Editing an antibody against TsaE

The target is TsaE, a tRNA threonylcarbamoyladenosine biosynthesis protein from Flavobacteriaceae. All structures and binding effects here are computed, not measured.

Target sequence: MTLVYTLEDLPDVAKKLISNIKHKIILFDASMGTGKTTLIKEICKQLGVQDVISSPTYSLVNEYKSNNGLIYHFDFYRIENEEEAYHIGFEEYLDSDAWVFIEWPDKIANLLPENVSKVKIDLLENQKRSLSYN

Starting antibody Fv: VH: EVQLVESGGGLVQPGGSLRLSCAASGFTSNKAFMHWVRQAPGKGLEWVASIFLPSGNAYYADSVKGRFTISADTSKNTAYLQMNSLRAEDTAVYYCARQDVTRSSKPRGALPYWGQGTLVTVSS VL: DIQMTQSPSSLSASVGDRVTITCRASQSFILNFAWYQQKPGKAPKLLIYSTSNLQSGVPSRFSGSRSGTDFTLTISSLQPEDFATYYCQQNLNLPITFGQGTKVEIK

This is the structural model for those sequences.
Amino acid sequence: MTLVYTLEDLPDVAKKLISNIKHKIILFDASMGTGKTTLIKEICKQLGVQDVISSPTYSLVNEYKSNNGLIYHFDFYRIENEEEAYHIGFEEYLDSDAWVFIEWPDKIANLLPENVSKVKIDLLENQKRSLSYN
Amino acid sequence: EVQLVESGGGLVQPGGSLRLSCAASGFTSNKAFMHWVRQAPGKGLEWVASIFLPSGNAYYADSVKGRFTISADTSKNTAYLQMNSLRAEDTAVYYCARQDVTRSSKPRGALPYWGQGTLVTVSS
Amino acid sequence: DIQMTQSPSSLSASVGDRVTITCRASQSFILNFAWYQQKPGKAPKLLIYSTSNLQSGVPSRFSGSRSGTDFTLTISSLQPEDFATYYCQQNLNLPITFGQGTKVEIK
């Protein structure tokens, strides 16, 4: 499924993604500055998160309360070695049946399960973006 | 049956060196961290160093960085802690502990396996 | 670094008492938390992993829970073998950090 959008369309894009995505573990495959964190914030808002949402700073993971349980938000941008994710017990988070949003998933490719959904965001001309998902 | 056995502790003068060993047996995978955790007399537990066995990457507490070196010889199932420039505040029982990280292992984020410890005393 | 603050530092209790030990973390997390028991001259023994799961062989009178940044170890009915020092531990980040310990003594 592929959508073309601007940032003004983001609420509708997030709503459609939540309705159609197959798995609650979602990998965000996007370059810096494509708006992946902004999309994650909108997804969290649509899921009922009321607190301020930001990327994790000093830890690899943030937790948010939603209408139907917890959301785990991972950002592996600063990870140097894949074993750092093993150290935090990343796979236990995946076993929790929560929503799991993962930025920079290529940093930990060897830890990923088969049953994940992938969201790809590309920048287009005129500040448009292309979102592909499965 | 799994086991960790530390050795190499003893009495040493300030500025001296010791090498601790942790011999492991009964483990079926090398996908694990090995940790050194110390406990000064009458005090709590303090993490010292870790090594990830498959990569050999090592991690150190700030209090020992530059003075201690963790290493492992996977062919001998043994981890080592080389302690240099020892000071009185390094006096402790040193435990080795193992953290398995395979998908089939539990508990993945905790330390279920500990040795009995080896005492290091740094005194003039 | 994540700071782990245990309370109380010590307590006295009788066999059969309900005992509660609290550990406050300086950051929020759920699954990277463990409780250990240590008796004099012995290595620490894992009791609770992933906040609330009993390690194999640990009696069901031990339980773990979390509310926000506060983690709690409960012993529902204290037994003679439970007189020991208890440590909390986080494994979210290196360095691994432990609480300072809670000594449980016979009253």

HC and LC mark the binder's heavy and light chains, each numbered sequentially. Residues without either label belong to the target.

The starting design sits on a largely helical, acidic surface. Its HC loops surround Glu83 and Tyr86 and reach Glu91, both chains meet His87 and Glu92, and the LC extends over Ile88 and Tyr93 to Glu63 on a strand. Each variant is made from and compared with the reference, the best design so far.

Problem: In CDR-H1, HC Lys31 hydrogen-bonds to Tyr86, and HC Phe33 packs against Glu83 and His87. With HC Lys31→Glu and HC Phe33→Tyr, would binding strengthen?

Solution: No, it is predicted to weaken, and no reliable pose emerges. Added negative charge may suit this acidic surface poorly, or the hydroxyl may crowd it.

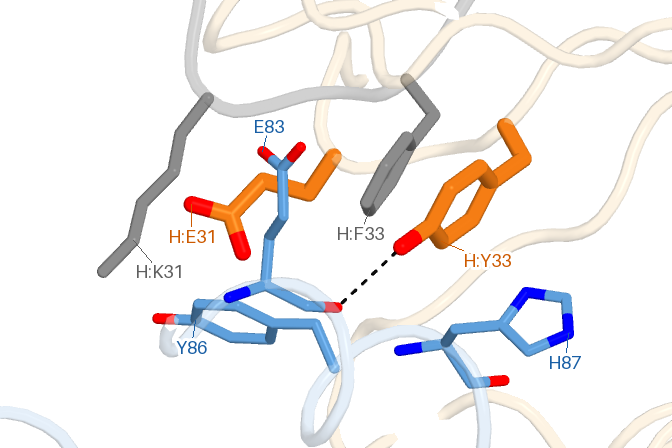
HC Lys31→Glu and HC Phe33→Tyr beside Glu83, Tyr86 and His87, with old side chains gray, new ones orange and target residues blue. Throughout, dashed lines are the polar contacts of just the one model drawn; some don't hold up in repeat predictions, and the text doesn't count them.

Problem: HC Tyr59 in CDR-H2 hydrogen-bonds to Asn81 and Glu83. Would HC Tyr59→Phe make the binder better?

Solution: Probably not; it looks worse, with an uncertain pose. Only the hydroxyl is removed, suggesting that its hydrogen bonding matters.

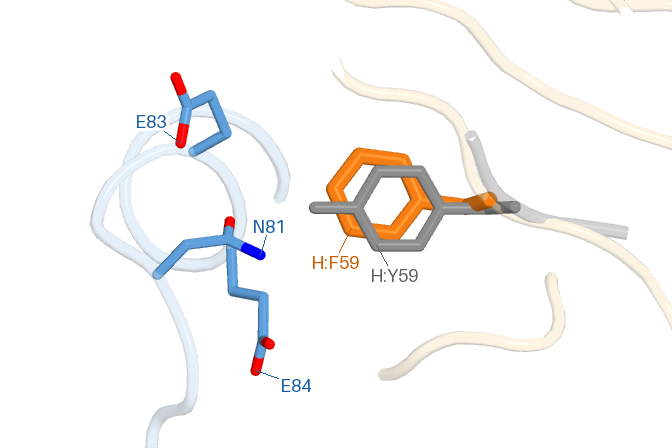
HC Tyr59→Phe with Asn81, Glu83 and Glu84.

Problem: HC Ser55, also in CDR-H2, hydrogen-bonds to Glu83. How does HC Ser55→Ala affect recognition?

Solution: Predicted recognition suffers, and the model cannot place the binder reliably. Alanine cannot donate to the carboxylate, which seems to need its polar partners.

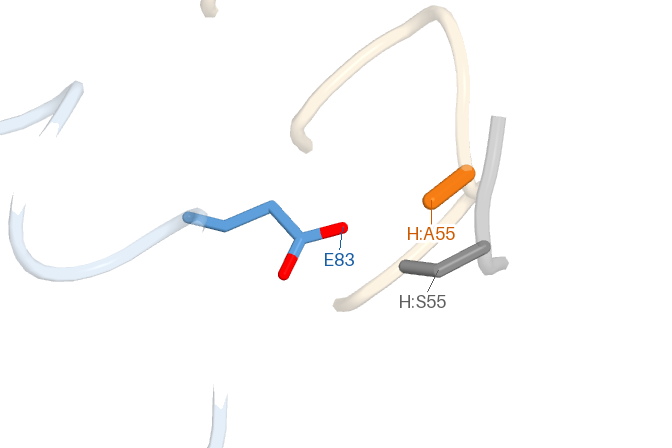
HC Ser55→Ala with Glu83.

Problem: HC Arg108 in CDR-H3 lies against Glu91 and Glu92 and salt-bridges Asp95. In CDR-L1, LC Asn32 hydrogen-bonds to Tyr93 and the Ile88 backbone, while LC Ser28 has no steady contact. Does combining HC Arg108→Lys, LC Ser28→Thr and LC Asn32→Tyr gain or lose affinity?

Solution: It loses predicted affinity and has no dependable pose. A bulky ring may not fit where the asparagine bonds, though no edit is isolated.

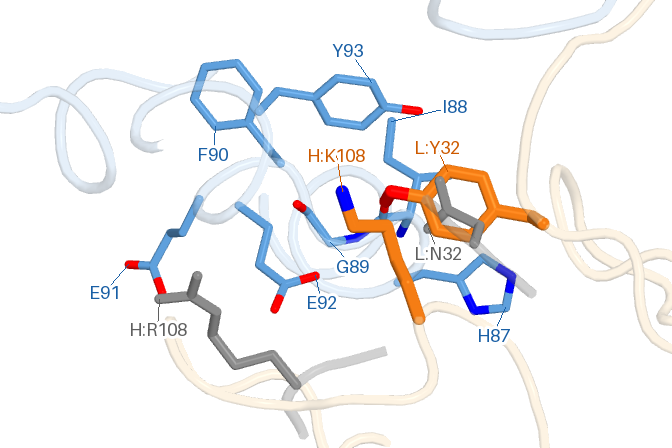
LC Asn32→Tyr and HC Arg108→Lys beside the stretch from His87 to Tyr93.

Problem: HC Phe33 and HC Tyr59 both contact Glu83, while LC Phe29 has no steady partner. Would HC Phe33→Gly, HC Tyr59→Ile and LC Phe29→Ile disrupt binding?

Solution: Yes, modelled binding worsens and the pose is unresolved. Stripping aromatic packing and a hydroxyl from around Glu83 is a plausible cause.

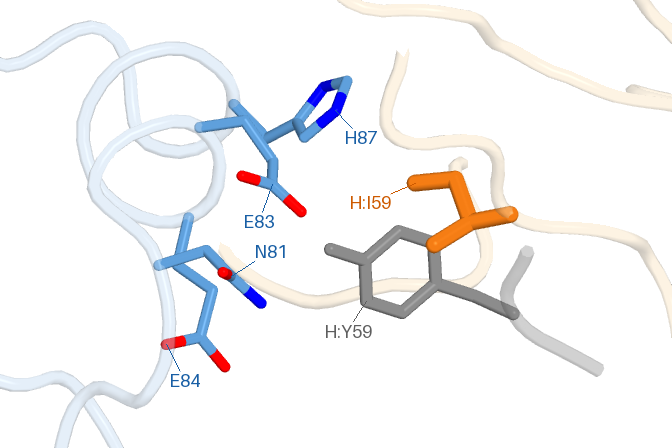
HC Tyr59→Ile with Asn81, Glu83, Glu84 and His87.

Problem: HC Gly109 in CDR-H3 makes no steady contact. If the binder carried HC Gly109→Ser, would binding strengthen?

Solution: Yes, it is predicted to, and this variant becomes the reference. The serine hydrogen-bonds to Glu92, although LC Leu92 leaves Ser59. Reaching Glu92 may help, as may replacing a flexible glycine.

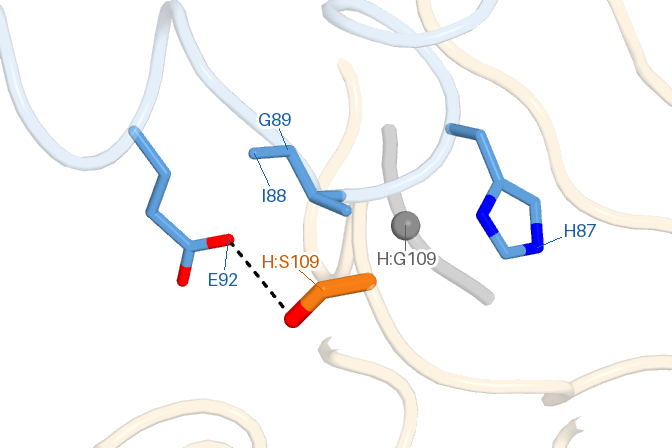
HC Gly109→Ser with His87, Ile88, Gly89 and Glu92.

Problem: HC Phe33 packs against Glu83, Tyr86 and His87, and LC Leu94 in CDR-L3 against His87. Would HC Phe33→Leu with LC Leu94→Pro be an improvement?

Solution: Probably not; it looks far worse, with no trustworthy pose. Both edits may thin the packing around His87, and proline could also bend the loop.

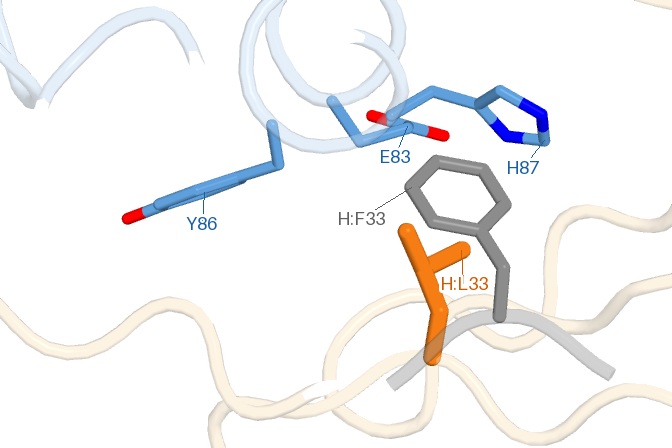
HC Phe33→Leu with Glu83, Tyr86 and His87.

Problem: LC Phe29 grazes Glu63, LC Ser50 in CDR-L2 grazes Glu92, and LC Asn91 in CDR-L3 hydrogen-bonds to the backbone and side chain of His87. What do LC Phe29→Asn, LC Ser50→Leu and LC Asn91→Pro do to recognition?

Solution: Recognition suffers in the model. LC Asn29 meets Ser59 and LC Leu50 packs against Glu92, but LC Pro91 only brushes His87 and Ile88. HC Arg103 also loses Glu91, and HC Tyr59 loses Asn81. The new packing apparently cannot repay the lost polar bonds.

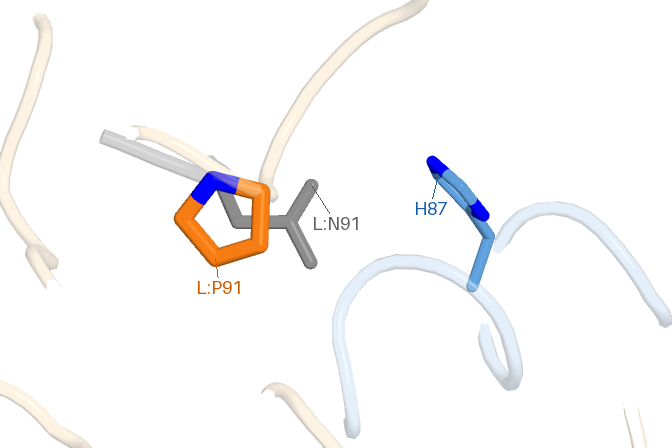
LC Asn91→Pro with His87.

Problem: HC Arg108 contacts Glu92 and Asp95, LC Ile30 skims Glu63, and LC Leu92 rests on Val61. Is affinity gained or lost with HC Arg108→Lys, LC Ile30→Pro and LC Leu92→Ile?

Solution: Predicted affinity rises, and all three edits enter the reference. HC Lys108 gives up Asp95 but packs against Glu91 and Glu92, with a backbone hydrogen bond to the latter. LC Pro30 nestles among Val61, Glu63, Tyr72 and Tyr93, LC Ile92 meets Ile88, and LC Leu31 gains a backbone bond to Tyr93. Better LC seating may outweigh the loss of CDR-H2 contacts with Asn81 and Tyr86, but credit cannot be divided.

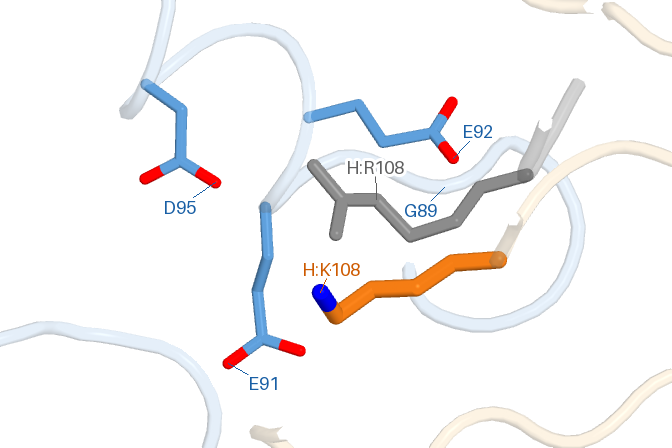
HC Arg108→Lys with Gly89, Glu91, Glu92 and Asp95.

Problem: LC Asn93 in CDR-L3 lightly touches His87 and Ile88. Would LC Asn93→Tyr disrupt binding?

Solution: No, predicted binding is about the same, so the reference stays. The tyrosine packs against Ser59 and hydrogen-bonds to its backbone, but that loop seems to offer little reward.

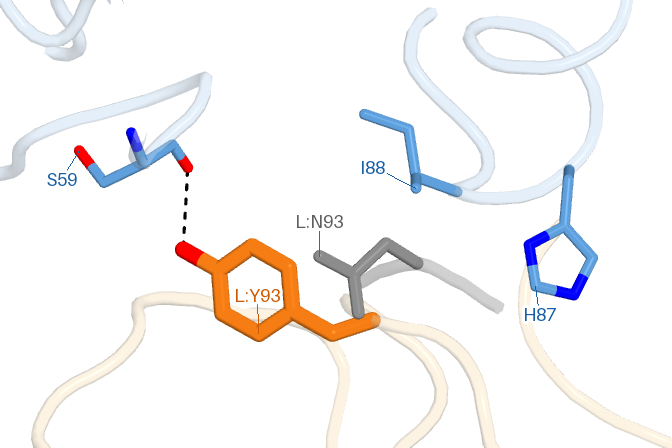
LC Asn93→Tyr with Ser59, His87 and Ile88.

Problem: HC His35 in CDR-H1 grazes His87, and HC Ser109 hydrogen-bonds to Glu92. Would HC His35→Leu with HC Ser109→Asn strengthen binding?

Solution: No, it is expected to stay about level, and neither edit is kept. The leucine has no steady contact, and the asparagine only packs against Glu92. The serine's hydrogen bonds may therefore be dispensable, unless the edits offset each other.

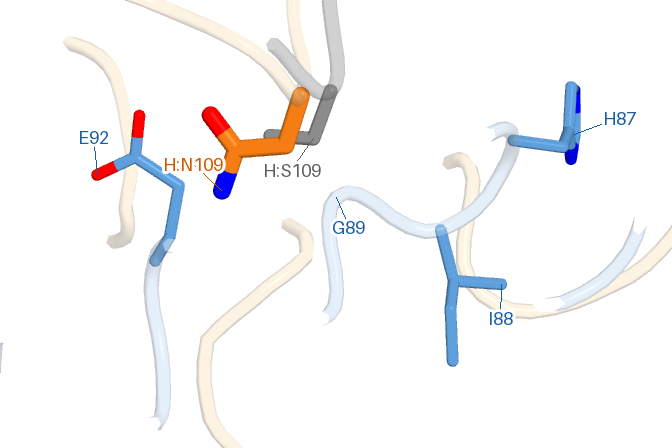
HC Ser109→Asn with His87, Ile88, Gly89 and Glu92.

Problem: HC His35 sits just within reach of His87, and HC Val101 in CDR-H3 packs against Tyr86. Would HC His35→Phe with HC Val101→Pro make a better binder?

Solution: Probably not; it looks worse. The phenylalanine packs against His87, but the proline has no steady contact. Other residues pick up Tyr86 and Glu91, while HC Lys31 and HC Lys108 lose their hydrogen bonds to Tyr86 and Glu92. Proline may be reshaping the loop unfavorably.

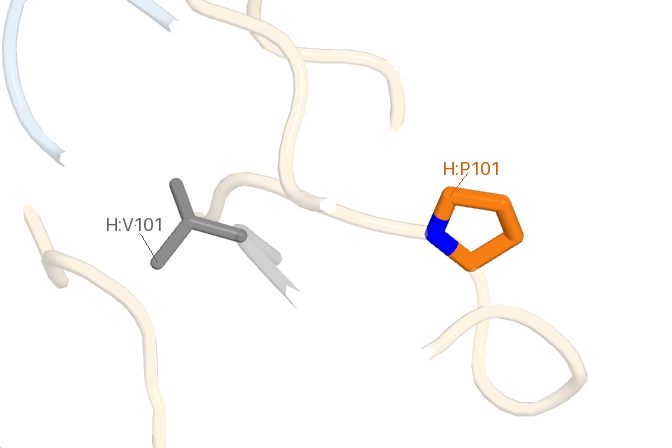
HC Val101→Pro, with the old binder laid onto the new pose and no target residue close enough to draw.

Problem: HC Arg103 in CDR-H3 salt-bridges Glu91, and LC Ile92 packs against Ile88. How does recognition respond to HC Arg103→Ile with LC Ile92→Pro?

Solution: It is predicted to suffer. Both new residues make only glancing contact, and LC Pro30 loses Val61, Tyr72 and Tyr93. CDR-H2 regains Asn81 and Tyr86, which apparently cannot replace the charge pairing and LC packing.

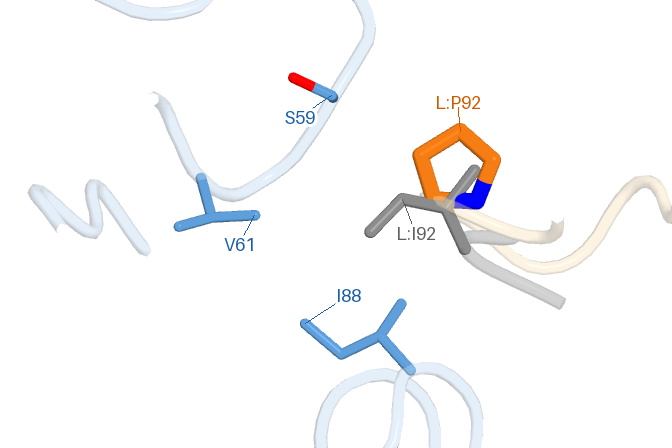
LC Ile92→Pro with Ser59, Val61 and Ile88.

Problem: HC Phe33 lies against Glu83, Tyr86 and His87, and HC Asn57 in CDR-H2 hydrogen-bonds to Glu83. Does HC Phe33→Leu with HC Asn57→Gln gain or lose affinity?

Solution: It loses a great deal of predicted affinity, leaving no reliable pose. Both variants with this leucine fare far worse, suggesting that the flat ring matters, though the longer glutamine may also misplace its amide.

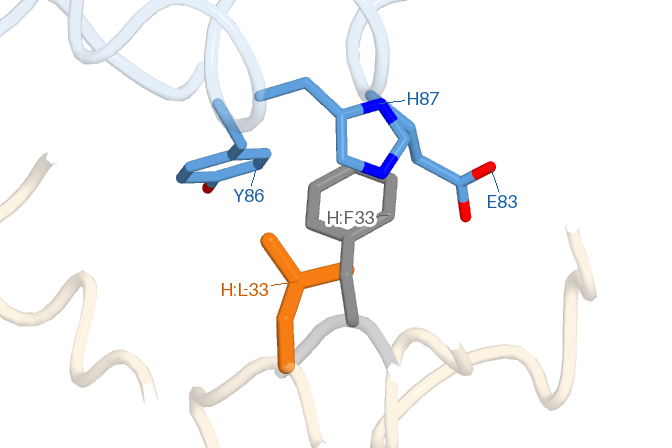
HC Phe33→Leu with Glu83, Tyr86 and His87.

Problem: Neither HC Ala32 in CDR-H1 nor LC Phe29 in CDR-L1 steadily touches the target. Would HC Ala32→Ser with LC Phe29→Val disrupt binding?

Solution: No, predicted binding improves greatly, and both edits are kept. The serine has no steady contact and the valine only brushes Tyr93. HC Arg103 gains a hydrogen bond to the Asn110 backbone, while LC Pro30 leaves Val61. These contacts hardly explain so large a gain; the loops may simply settle better.

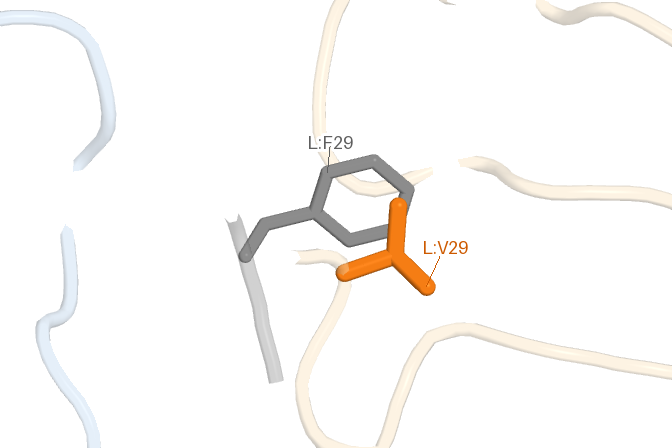
LC Phe29→Val, with no target residue close enough to draw.

This last variant is the best overall, with a confidently modelled interface and far better predicted binding than the start. It carries HC Ala32→Ser, HC Arg108→Lys, HC Gly109→Ser, LC Phe29→Val, LC Ile30→Pro and LC Leu92→Ile.

Final sequence: VH: EVQLVESGGGLVQPGGSLRLSCAASGFTSNKSFMHWVRQAPGKGLEWVASIFLPSGNAYYADSVKGRFTISADTSKNTAYLQMNSLRAEDTAVYYCARQDVTRSSKPKSALPYWGQGTLVTVSS VL: DIQMTQSPSSLSASVGDRVTITCRASQSVPLNFAWYQQKPGKAPKLLIYSTSNLQSGVPSRFSGSRSGTDFTLTISSLQPEDFATYYCQQNINLPITFGQGTKVEIK

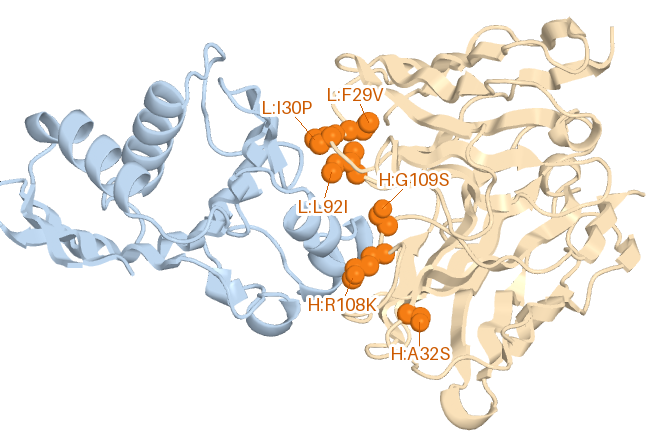
The final complex, with the target pale blue, the binder pale orange and side chains that differ from the start as orange spheres.

The predictions favor hydrogen-bond donors around Glu83, supplied by HC Ser55, HC Asn57 and HC Tyr59, and phenylalanine at HC 33 against Glu83, Tyr86 and His87. They favor small amides at LC 91 and LC 32 for the His87 and Ile88 backbone, and positive side chains at HC 103 and HC 108 near Glu91 and Glu92. A small polar residue at HC 109 suits Glu92, and compact nonpolar residues in CDR-L1 appear to suit the surface around Tyr93.

They argue against removing the hydroxyls facing Glu83 or chasing contacts with Asn81 and Ser59. On the weaker evidence of combined edits, they also disfavor replacing HC Phe33, an acid at HC 31, bulk at LC 32, and proline at HC 101 or in CDR-L3.